# Side-chain swaps in a 70-residue minibinder against a DUF1949 domain-containing protein

## Target, starting design and pose

The target is a DUF1949 domain-containing protein from Catenovulum sediminis; the sequence used may be one domain of it. Nothing here was measured in a binding experiment: the structures and the outcomes alike come from computed structure prediction.

Target sequence: MQRFFSSLFELDIFTRSLDSLNSNQTCQHCACSNSWVSHGFIYRQSGLKVGKRILCANRYGKSGCGRTLALYLSDFIPNRHYSFSVIWAFVLSLLQGSTVEQAYYSAIGHGHFSHRQAYRWLSALYAQLGLFRSWLARLNLNLLDTGYLNFRSTRLAVLLSTLASFAQRFTNISSIQAGLNCRFC

Starting design: SENERLRREMLRAGLAAGRRAGMSEAELRRFRRVLLKFFVGLRESERDSGETMSIAAAVPFVLRHFLASQ

Modelled complex:
């Protein structure tokens, strides 16, 4: 899947190469090939560029359906108010033995507000647990036994064991969402 | 020229990677055309942005996107 990219430079190269790659990038809605063209940038409300759209063109000799596909930076999590790097800092802190509260404050850089958002982050990660395990199985990777399962394990211990396998596998976190073909959480 | 040197290296490394990936001769002919067009786009993007992508990084990138559509 080509939905996540490590940089705007990679996005630009991919979109400039659409004519050479068009036969290889079929539209999921109409199955047309050779229809993709650039269709502007995607911004956060802050004005920060976080991606680019491509259009399945239906004009000027192209037989597409007119729908768009979003191409995102790998640090961007679509439809979320947090970046992947912030969530990953939270995960790494948990893997190092921090409490949920400590990991949250370490990730956001301050500690005087409620850490209730951390449990919403955990909930989002739990919702993806099946996807994470399925993807690791396709990569023929085993879950790390970090000792989190040695006692009456919580859902947290299972999640952390799974995420530890990501941390071992991916020293460059920008490739995780590119490999998953969907948002991390 | 430097551009010609990089183009030849892109083709050599790209086609070698395509063979390792099990491409037929027909697939390699299509992939060669893709590599050449990709190289032009890469050089234009580098000129416009000032950023660069090594051939070592470019080959896996284009191969991944070529294979994903098969």
């Amino acid at each position: 899947m080509q939905r996540f990219f490590s940089s705007l430079f990679e996005l630009d190269i991919f979109t400039r190469s659409l004519d050479s790659l068009n036969s290889n990038q079929t539209c999921q809605h109409c199955a047309c090939s050779n229809s993709w063209v650039s269709h502007g940038f995607i911004y956060r409300q802050s004005g920060l560029k976080v991606g680019k759209r491509i259009l399945c063109a239906n004009r000027y000799g192209k037989s597409g359906c007119g729908r768009t596909l979003a191409l995102y930076l790998s640090d961007f999590i679509p439809n979320r108010h947090y970046s992947f790097s912030v969530i990953w800092a939270f995960v790494l802190s948990l893997l190092q033995g921090s409490t949920v509260e400590q990991a949250y404050y370490s990730a956001i850089g301050h500690g005087h507000f409620s850490h209730r958002q951390a449990y919403r982050w955990l909930s989002a990660l739990y919702a993806q647990l099946g996807l994470f395990r399925s993807w690791l199985a396709r990569l023929n990777l085993n879950l790390l036994d970090t000792g989190y399962l040695n006692f009456r394990s919580t859902r947290l211990a299972v999640l952390l064991s799974t995420l530890a396998s990501f941390a071992q596998r991916f020293t460059n976190i920008s490739s995780i969402q590119a490999g998953l073909n969907c948002r991390f959480c | 020229s430097e551009n010609e040197r990089l183009r030849r290296e892109m083709l050599r490394a790209g086609l070698a990677a395509g063979r390792r990936a099990g491409m037929s001769e027909a697939e390699l002919r299509r992939f060669r055309r893709v590599l050449l067009k990709f190289f032009v786009g890469l050089r234009e993007s580098e000129r416009d942005s000032g950023e660069t992508m090594s051939i070592a990084a470019a080959v896996p990138f284009v191969l991944r996107h070529f294979l994903a559509s098969q």

The starting design is a small helical protein that meets the target mainly through its second and third helices and the loop between them. On the target, the site is built largely from helical residues between F9 and N24, with loop residues near the start of the chain and a few near its end. It mixes greasy residues (F5, F9, I13, F14, L21) with charged ones (E10, D12, R16).

In the starting pose, helix 2 of the binder lays F38 and L42 against target I13, and K37 against S20. E44 and D48 form salt bridges with target R16, while S45 touches F9 and hydrogen-bonds to D12. In the loop, E51 rests on F9, and M53 covers F9, E10 and I13. On helix 3, F61 meets F5 and E10, H65 meets F5 and F14, F66 lies on N24, and S69 hydrogen-bonds to the backbone of N24.

Each mutant below is compared with the incumbent, the best design so far, which at first is the starting design.

## F61Y

The first mutant changes helix 3 residue F61 to tyrosine. Once F61Y is made, the predicted interaction with the target is undermined. In the incumbent, F61 packs against target F5 and E10; the model gives Y61 no reliable placement, so its new contacts cannot be read. Tyrosine keeps the ring but adds a polar hydroxyl, which may be unwelcome in this partly greasy spot. F61 stays.

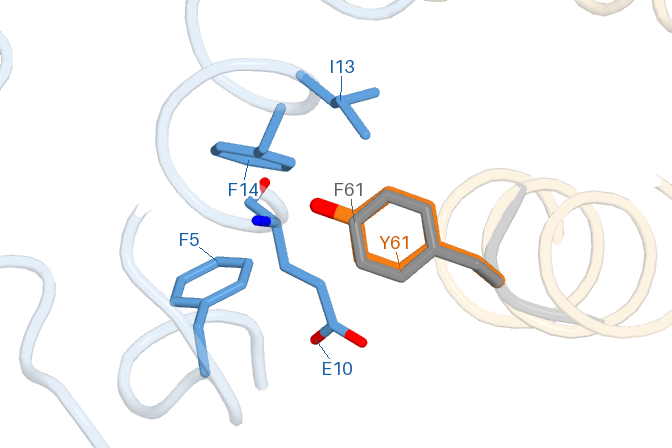
Binder F61Y near target F5, E10, I13 and F14, with the old side chain gray, the new one orange and the target blue, the mutant being laid onto the earlier pose. Dashes in these pictures mark polar contacts in a single prediction; some don't hold up in repeat predictions, and the text doesn't count them.

## E51L

This mutant replaces loop residue E51 with leucine. Scored against the incumbent, the E51L mutant is predicted to bind worse. E51 rests on target F9, and L51 has no dependable modelled position. A greasy side chain might have been expected to suit a phenylalanine, so the contacts do not explain the loss. The glutamate is kept.

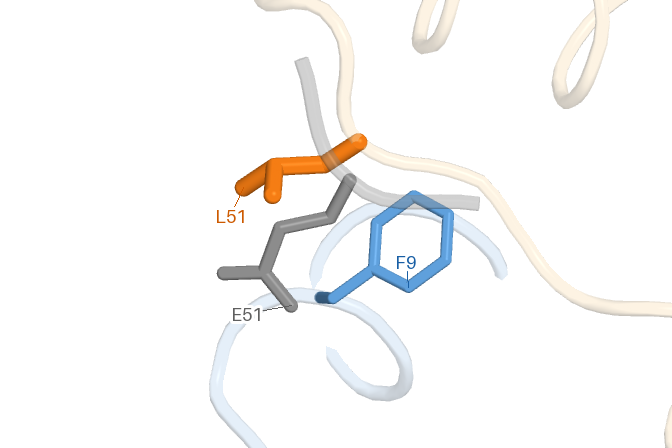
Binder E51L beside target F9, with the mutant laid onto the earlier pose.

## F38L

Here F38, on helix 2, becomes leucine. The binder carrying F38L underperforms the incumbent in predicted binding. F38 packs on target I13; the replacement is not confidently placed. Leucine is also greasy but smaller and without a ring, so the likely cost is lost contact area. The incumbent is unchanged.

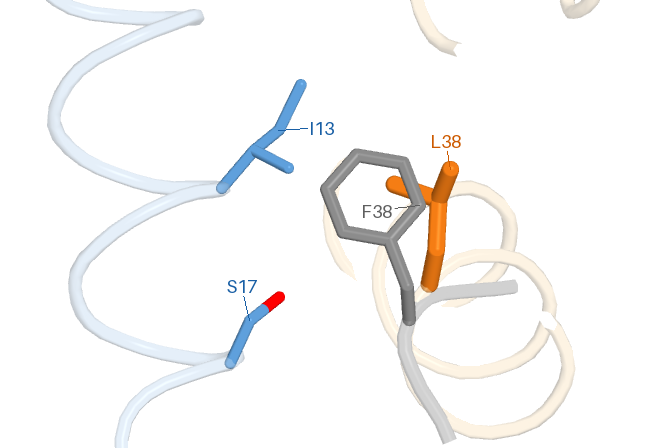
Binder F38L near target I13 and S17, with the mutant laid onto the earlier pose.

## M53R/H65W

Two swaps are made together: loop residue M53 to arginine and helix 3 residue H65 to tryptophan. With both in place, the modelled interaction with the target is undermined. M53 covers target F9, E10 and I13, while H65 packs on F5 and F14 and makes a hydrogen bond from its own backbone to Q25. Neither new side chain settles into a trustworthy position. A charge facing F9 and I13, or the bulk of tryptophan, could each be to blame, and the pair cannot be separated. Both swaps are dropped.

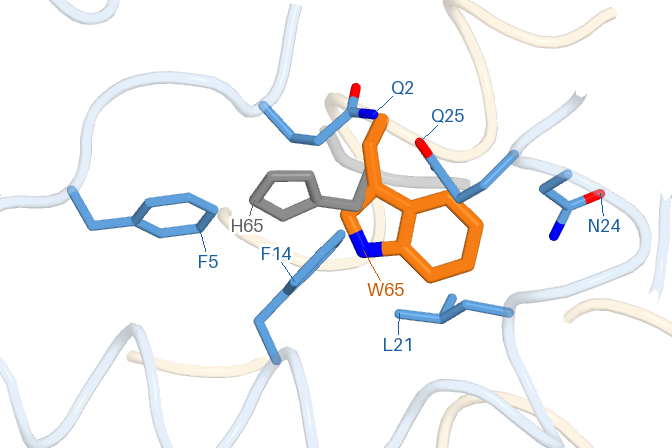
Binder H65W near target Q2, F5, F14, L21, N24 and Q25, with the mutant laid onto the earlier pose.

## E44S

This mutant trades E44, on helix 2, for serine. Judged against the incumbent, its predicted binding is about equivalent. E44 forms a salt bridge with target R16, and no firm contact can be assigned to S44. The charge at position 44 therefore seems to matter little, perhaps because the binder's D48 also pairs with R16. Without a gain, the swap is not adopted, and E44 remains in the incumbent.

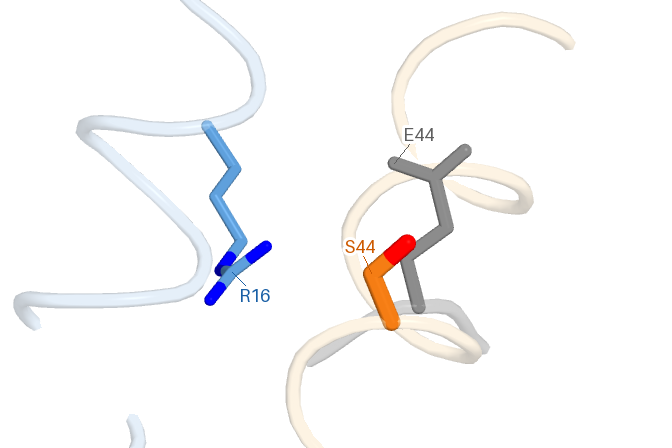
Binder E44S beside target R16.

## E44S/S45A

The same serine swap returns, now joined by S45A at the next position. The binder with both swaps outperforms the incumbent in predicted binding. S44 now hydrogen-bonds to target R16 in place of the salt bridge. S45 had packed on F9 and hydrogen-bonded to D12; A45 packs on R16 instead. Since E44S alone made no clear difference, the gain appears to depend on S45A, at least alongside S44. Perhaps a small, nonpolar residue is simply easier to accommodate here. Both swaps are carried forward.

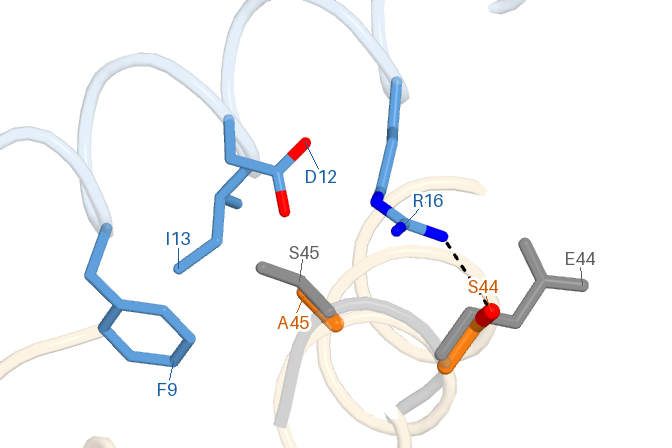
Binder S45A and E44S near target F9, D12, I13 and R16.

## H65V

On helix 3, H65 becomes valine. Once H65V is made, the predicted interaction with the target is strengthened by a large margin. In the incumbent, H65 hydrogen-bonds to target R3 and packs on F5 and F14; V65 keeps F14 and adds Q2. Elsewhere, the binder's R64 gains a salt bridge with target E10, D48 packs on R16, and F61 reaches I13. In exchange, E46 loses F9 and M53 loses E10. A compact, greasy side chain probably suits F14 better than a polar histidine does. V65 joins the incumbent.

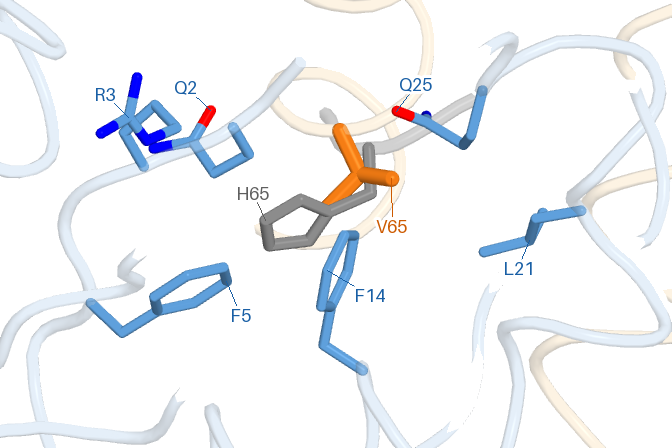
Binder H65V near target Q2, R3, F5, F14, L21 and Q25.

## V65W/A68R

This mutant enlarges two helix 3 residues, V65 to tryptophan and A68 to arginine. Scored against the incumbent, it is predicted to bind far worse. W65 keeps target F14 and gains L21 but gives up Q2. A68 had packed on M1 and Q2, with a backbone-to-backbone hydrogen bond to M1. R68 keeps Q2, touches N181 and hydrogen-bonds to the backbone of A178, but the M1 contacts are gone. The binder's E46 also regains F9. New contacts thus do not rescue the mutant; added bulk may be the problem, though the two swaps cannot be told apart. Neither is kept.

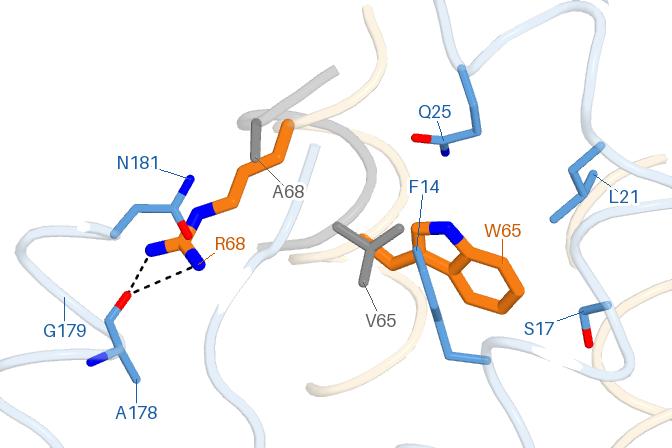
Binder V65W and A68R near target F14, S17, L21, Q25, A178, G179 and N181.

## V34T/M53W

V34, on helix 2, becomes threonine while M53, in the loop, becomes tryptophan. The binder carrying this pair falls far short of the incumbent in predicted binding. V34 has only slight contact with target L21 and N24, whereas M53 packs on F9 and I13. Neither replacement is modelled with confidence. Tryptophan is much larger than methionine and may fit poorly, but the test does not isolate it. The incumbent stands.

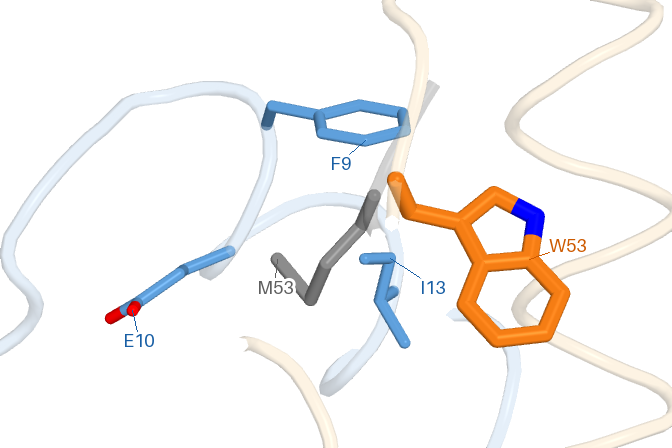
Binder M53W near target F9, E10 and I13, with the mutant laid onto the earlier pose.

## F38L/E46F/F61M

Three swaps are combined: F38L and E46F on helix 2, and F61M on helix 3. Together they severely undermine the predicted interaction with the target. F38 packs on target I13 and L21, E46 just grazes F9, and F61 packs on F5, E10 and I13. All three new side chains lack a dependable position. F38L was already unfavorable alone, in an earlier incumbent, and losing two aromatic rings may compound the cost. The share of each swap is unknown, and none is retained.

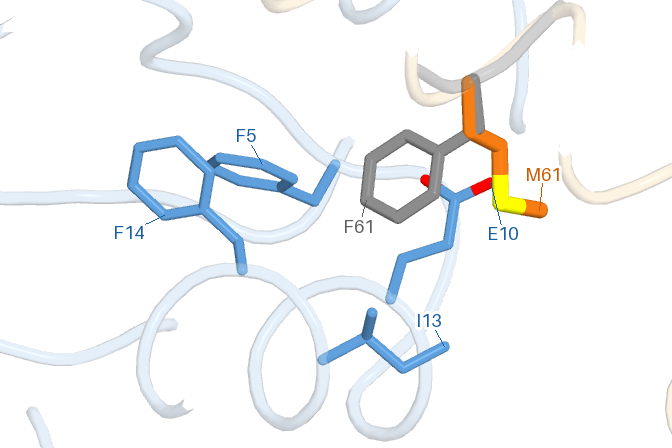
Binder F61M near target F5, E10, I13 and F14, with the mutant laid onto the earlier pose.

## F61I/A68M

Both swaps lie on helix 3: F61 to isoleucine and A68 to methionine. Against the incumbent, the mutant's predicted binding is judged far worse. F61 loses its readable packing on target F5, E10 and I13, and A68 its packing on M1 and Q2 and its backbone hydrogen bond to M1. Isoleucine lacks the ring and methionine is bulkier than alanine; either change could contribute. F61 and A68 remain.

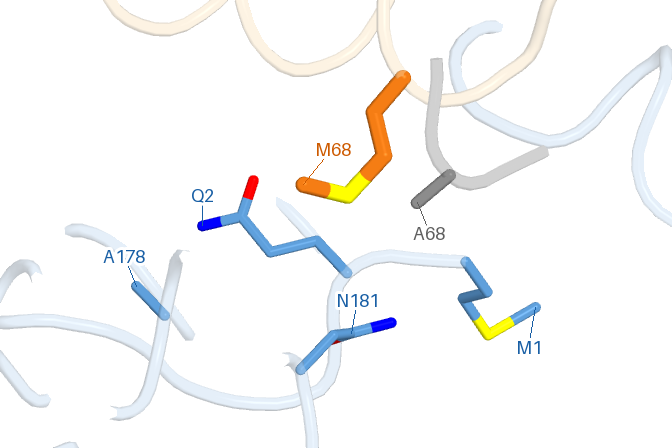
Binder A68M near target M1, Q2, A178 and N181.

## F66I

This single swap turns helix 3 residue F66 into isoleucine. The F66I binder underperforms the incumbent by a wide margin in predicted binding. F66 makes only a glancing contact with target N24, and I66 is not placed reliably. So large an effect is not explained by so small a contact. The phenylalanine stays.

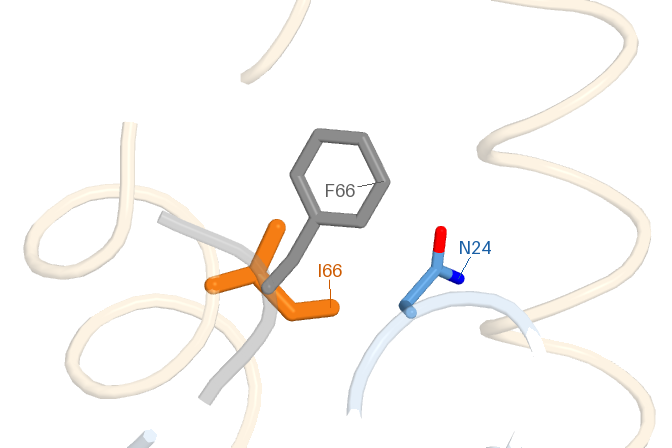
Binder F66I beside target N24, with the mutant laid onto the earlier pose.

## D48Y/F66I/A68G

F66I appears again, together with D48Y on helix 2 and A68G on helix 3. With all three made, the modelled interaction with the target is badly undermined. D48 packs on target R16 and forms a salt bridge with it, and tyrosine removes that negative charge. A68 contacts M1 and Q2, while F66 grazes N24. None of the replacements has a trustworthy pose. As F66I alone is similarly unfavorable, this result says little about D48Y or A68G. All three are discarded.

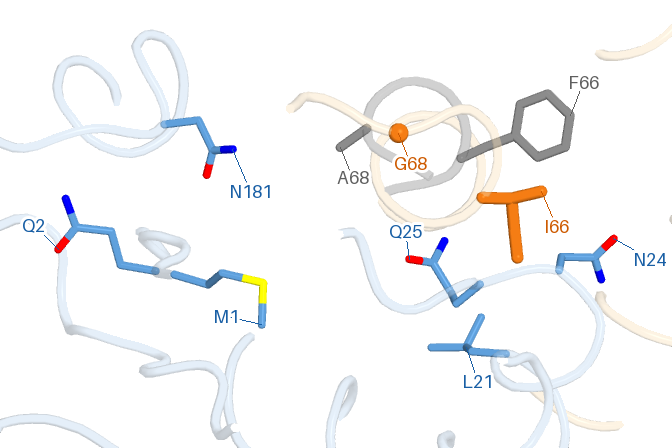
Binder A68G and F66I near target M1, Q2, L21, N24, Q25 and N181.

## L42I/E51F/A68R

This mutant joins L42I on helix 2, E51F in the loop and A68R on helix 3. Its predicted binding is scored far below the incumbent's. L42 packs on target I13, E51 on F9, and A68 on M1 and Q2; the new residues yield no readable contacts. L42I is a mild change in size and polarity, while the other two are drastic, but the mutant cannot show which matters. The incumbent is unchanged.

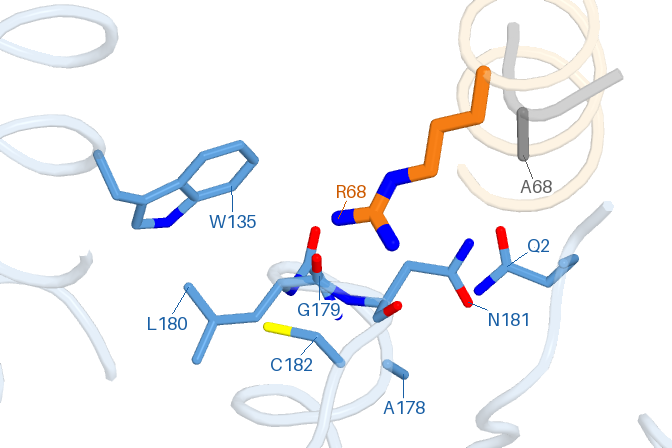
Binder A68R near target Q2, W135, A178, G179, L180, N181 and C182, with the mutant laid onto the earlier pose.

## V34T/K37Q/V40P

Three helix 2 swaps are made at once: V34 to threonine, K37 to glutamine and V40 to proline. The binder carrying them outperforms the incumbent in predicted binding. K37 had packed on target S20. Q37 keeps that contact, adds L21, and hydrogen-bonds to N24 and to the backbone of S20. T34 keeps the same faint touch on L21 and N24, and position 40 has no steady target contact before or after. An uncharged polar side chain plausibly suits the S20 and N24 surroundings, but the gain belongs to the trio, not demonstrably to Q37. All three swaps are carried forward.

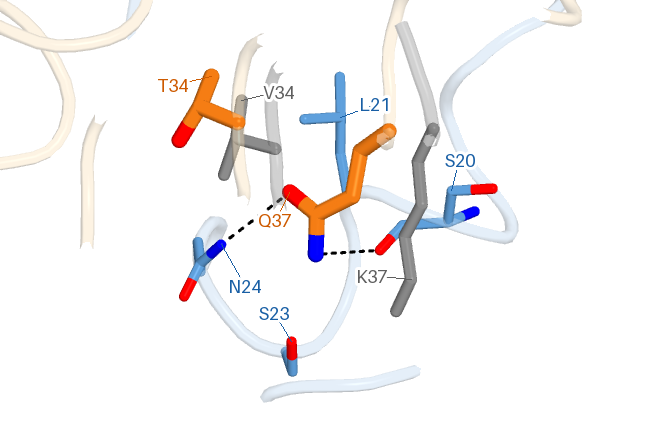
Binder K37Q and V34T near target S20, L21, S23 and N24.

## A45E/E46M/E51W

A45E and E46M on helix 2 are combined with E51W in the loop. Once they are made, the predicted interaction with the target is heavily undermined. A45 packs on target F9, I13 and R16, E46 lightly touches F9, and E51 packs on F9. The replacements are all without a confident position. Glutamate would bring a charge close to greasy F9 and I13, a possible cost, but the three effects stay entangled. None is adopted.

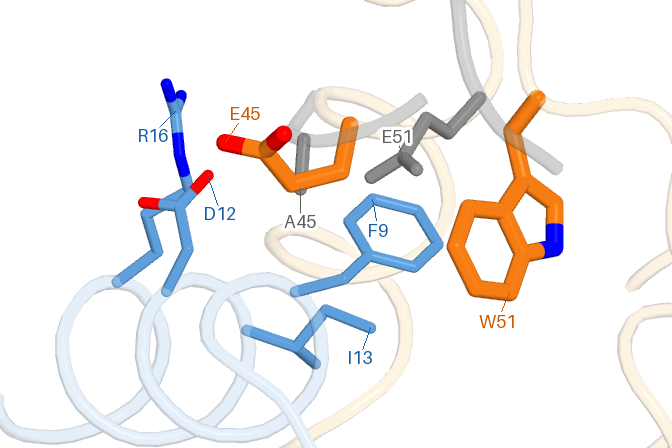
Binder A45E and E51W near target F9, D12, I13 and R16, with the mutant laid onto the earlier pose.

## S44Q/A45Y

Two neighbors on helix 2 grow larger: S44 to glutamine and A45 to tyrosine. Scored against the incumbent, the mutant is predicted to bind far worse. Q44 packs on target R16 but loses the hydrogen bond made by S44. Y45 holds F9 and I13 and gains D12, yet gives up R16. Elsewhere, the binder's L42 gains F9 and F61 gains F14, while E51 loses F9, M53 loses I13 and V65 loses Q2. The extra size may disturb neighboring contacts, though neither swap is isolated. S44 and A45 stay.

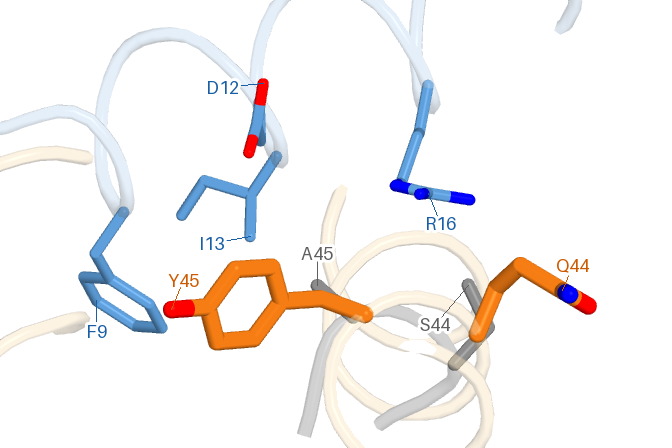
Binder A45Y and S44Q near target F9, D12, I13 and R16.

## F61N

Finally, helix 3 residue F61 becomes asparagine. The F61N binder is far behind the incumbent in predicted binding. F61 packs on target F5, E10 and I13, and N61 has no reliable pose. Asparagine is small, polar and ringless, so it probably cannot replace the greasy surface of phenylalanine. F61 is retained.

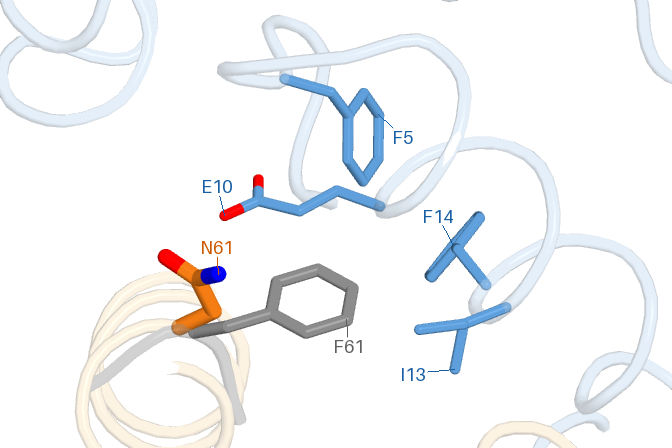
Binder F61N near target F5, E10, I13 and F14, with the mutant laid onto the earlier pose.

## Overall best design

The best design is the V34T/K37Q/V40P mutant, which also carries E44S, S45A and H65V. It is predicted to bind far better than the starting design, through a confidently modelled interface.

Final sequence: SENERLRREMLRAGLAAGRRAGMSEAELRRFRRTLLQFFPGLRSAERDSGETMSIAAAVPFVLRVFLASQ

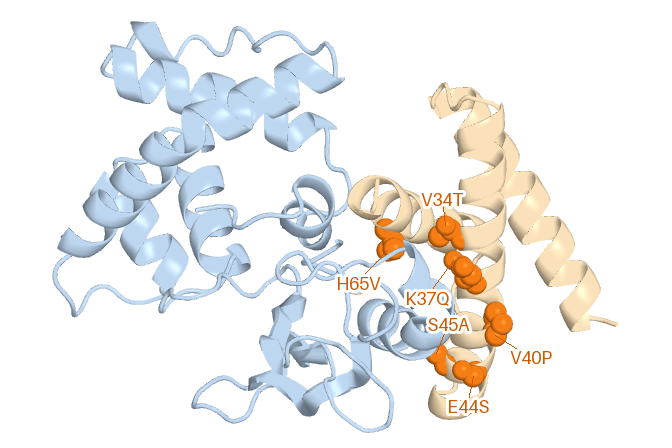
The whole final complex, with the target pale blue, the binder pale orange and the side chains that differ from the start shown as orange spheres.

## What this target wants from a binder

The predictions favor an aromatic, nonpolar anchor at binder position 61, against target F5, E10 and I13. Phenylalanine is preferred there: tyrosine and asparagine each lose alone, and isoleucine and methionine lose in combinations. Position 38 likewise favors phenylalanine over leucine, facing I13 and L21.

Position 65 favors compact, greasy valine over histidine beside F14. Tryptophan fares badly there, though only ever alongside another swap. Small residues also look best at 44 and 45, near R16: serine and alanine are favored together, while larger pairs or combinations are not. Alanine at 68, against M1 and Q2, is best left alone, although every alternative was tested in company.

At position 37, glutamine is a promising polar partner for S20 and N24, with its credit shared with V34T and V40P. In the loop, E51 should stay, since leucine loses alone; M53 is also worth keeping, on less certain evidence. F66 deserves protection despite its slight contact with the target. D48 and R64 offer charges that match R16 and E10, but D48 was changed only in a group and R64 never.

What to avoid, on these predictions, is trimming the phenylalanines, adding bulk where small side chains sit, and assuming that more contacts mean stronger binding.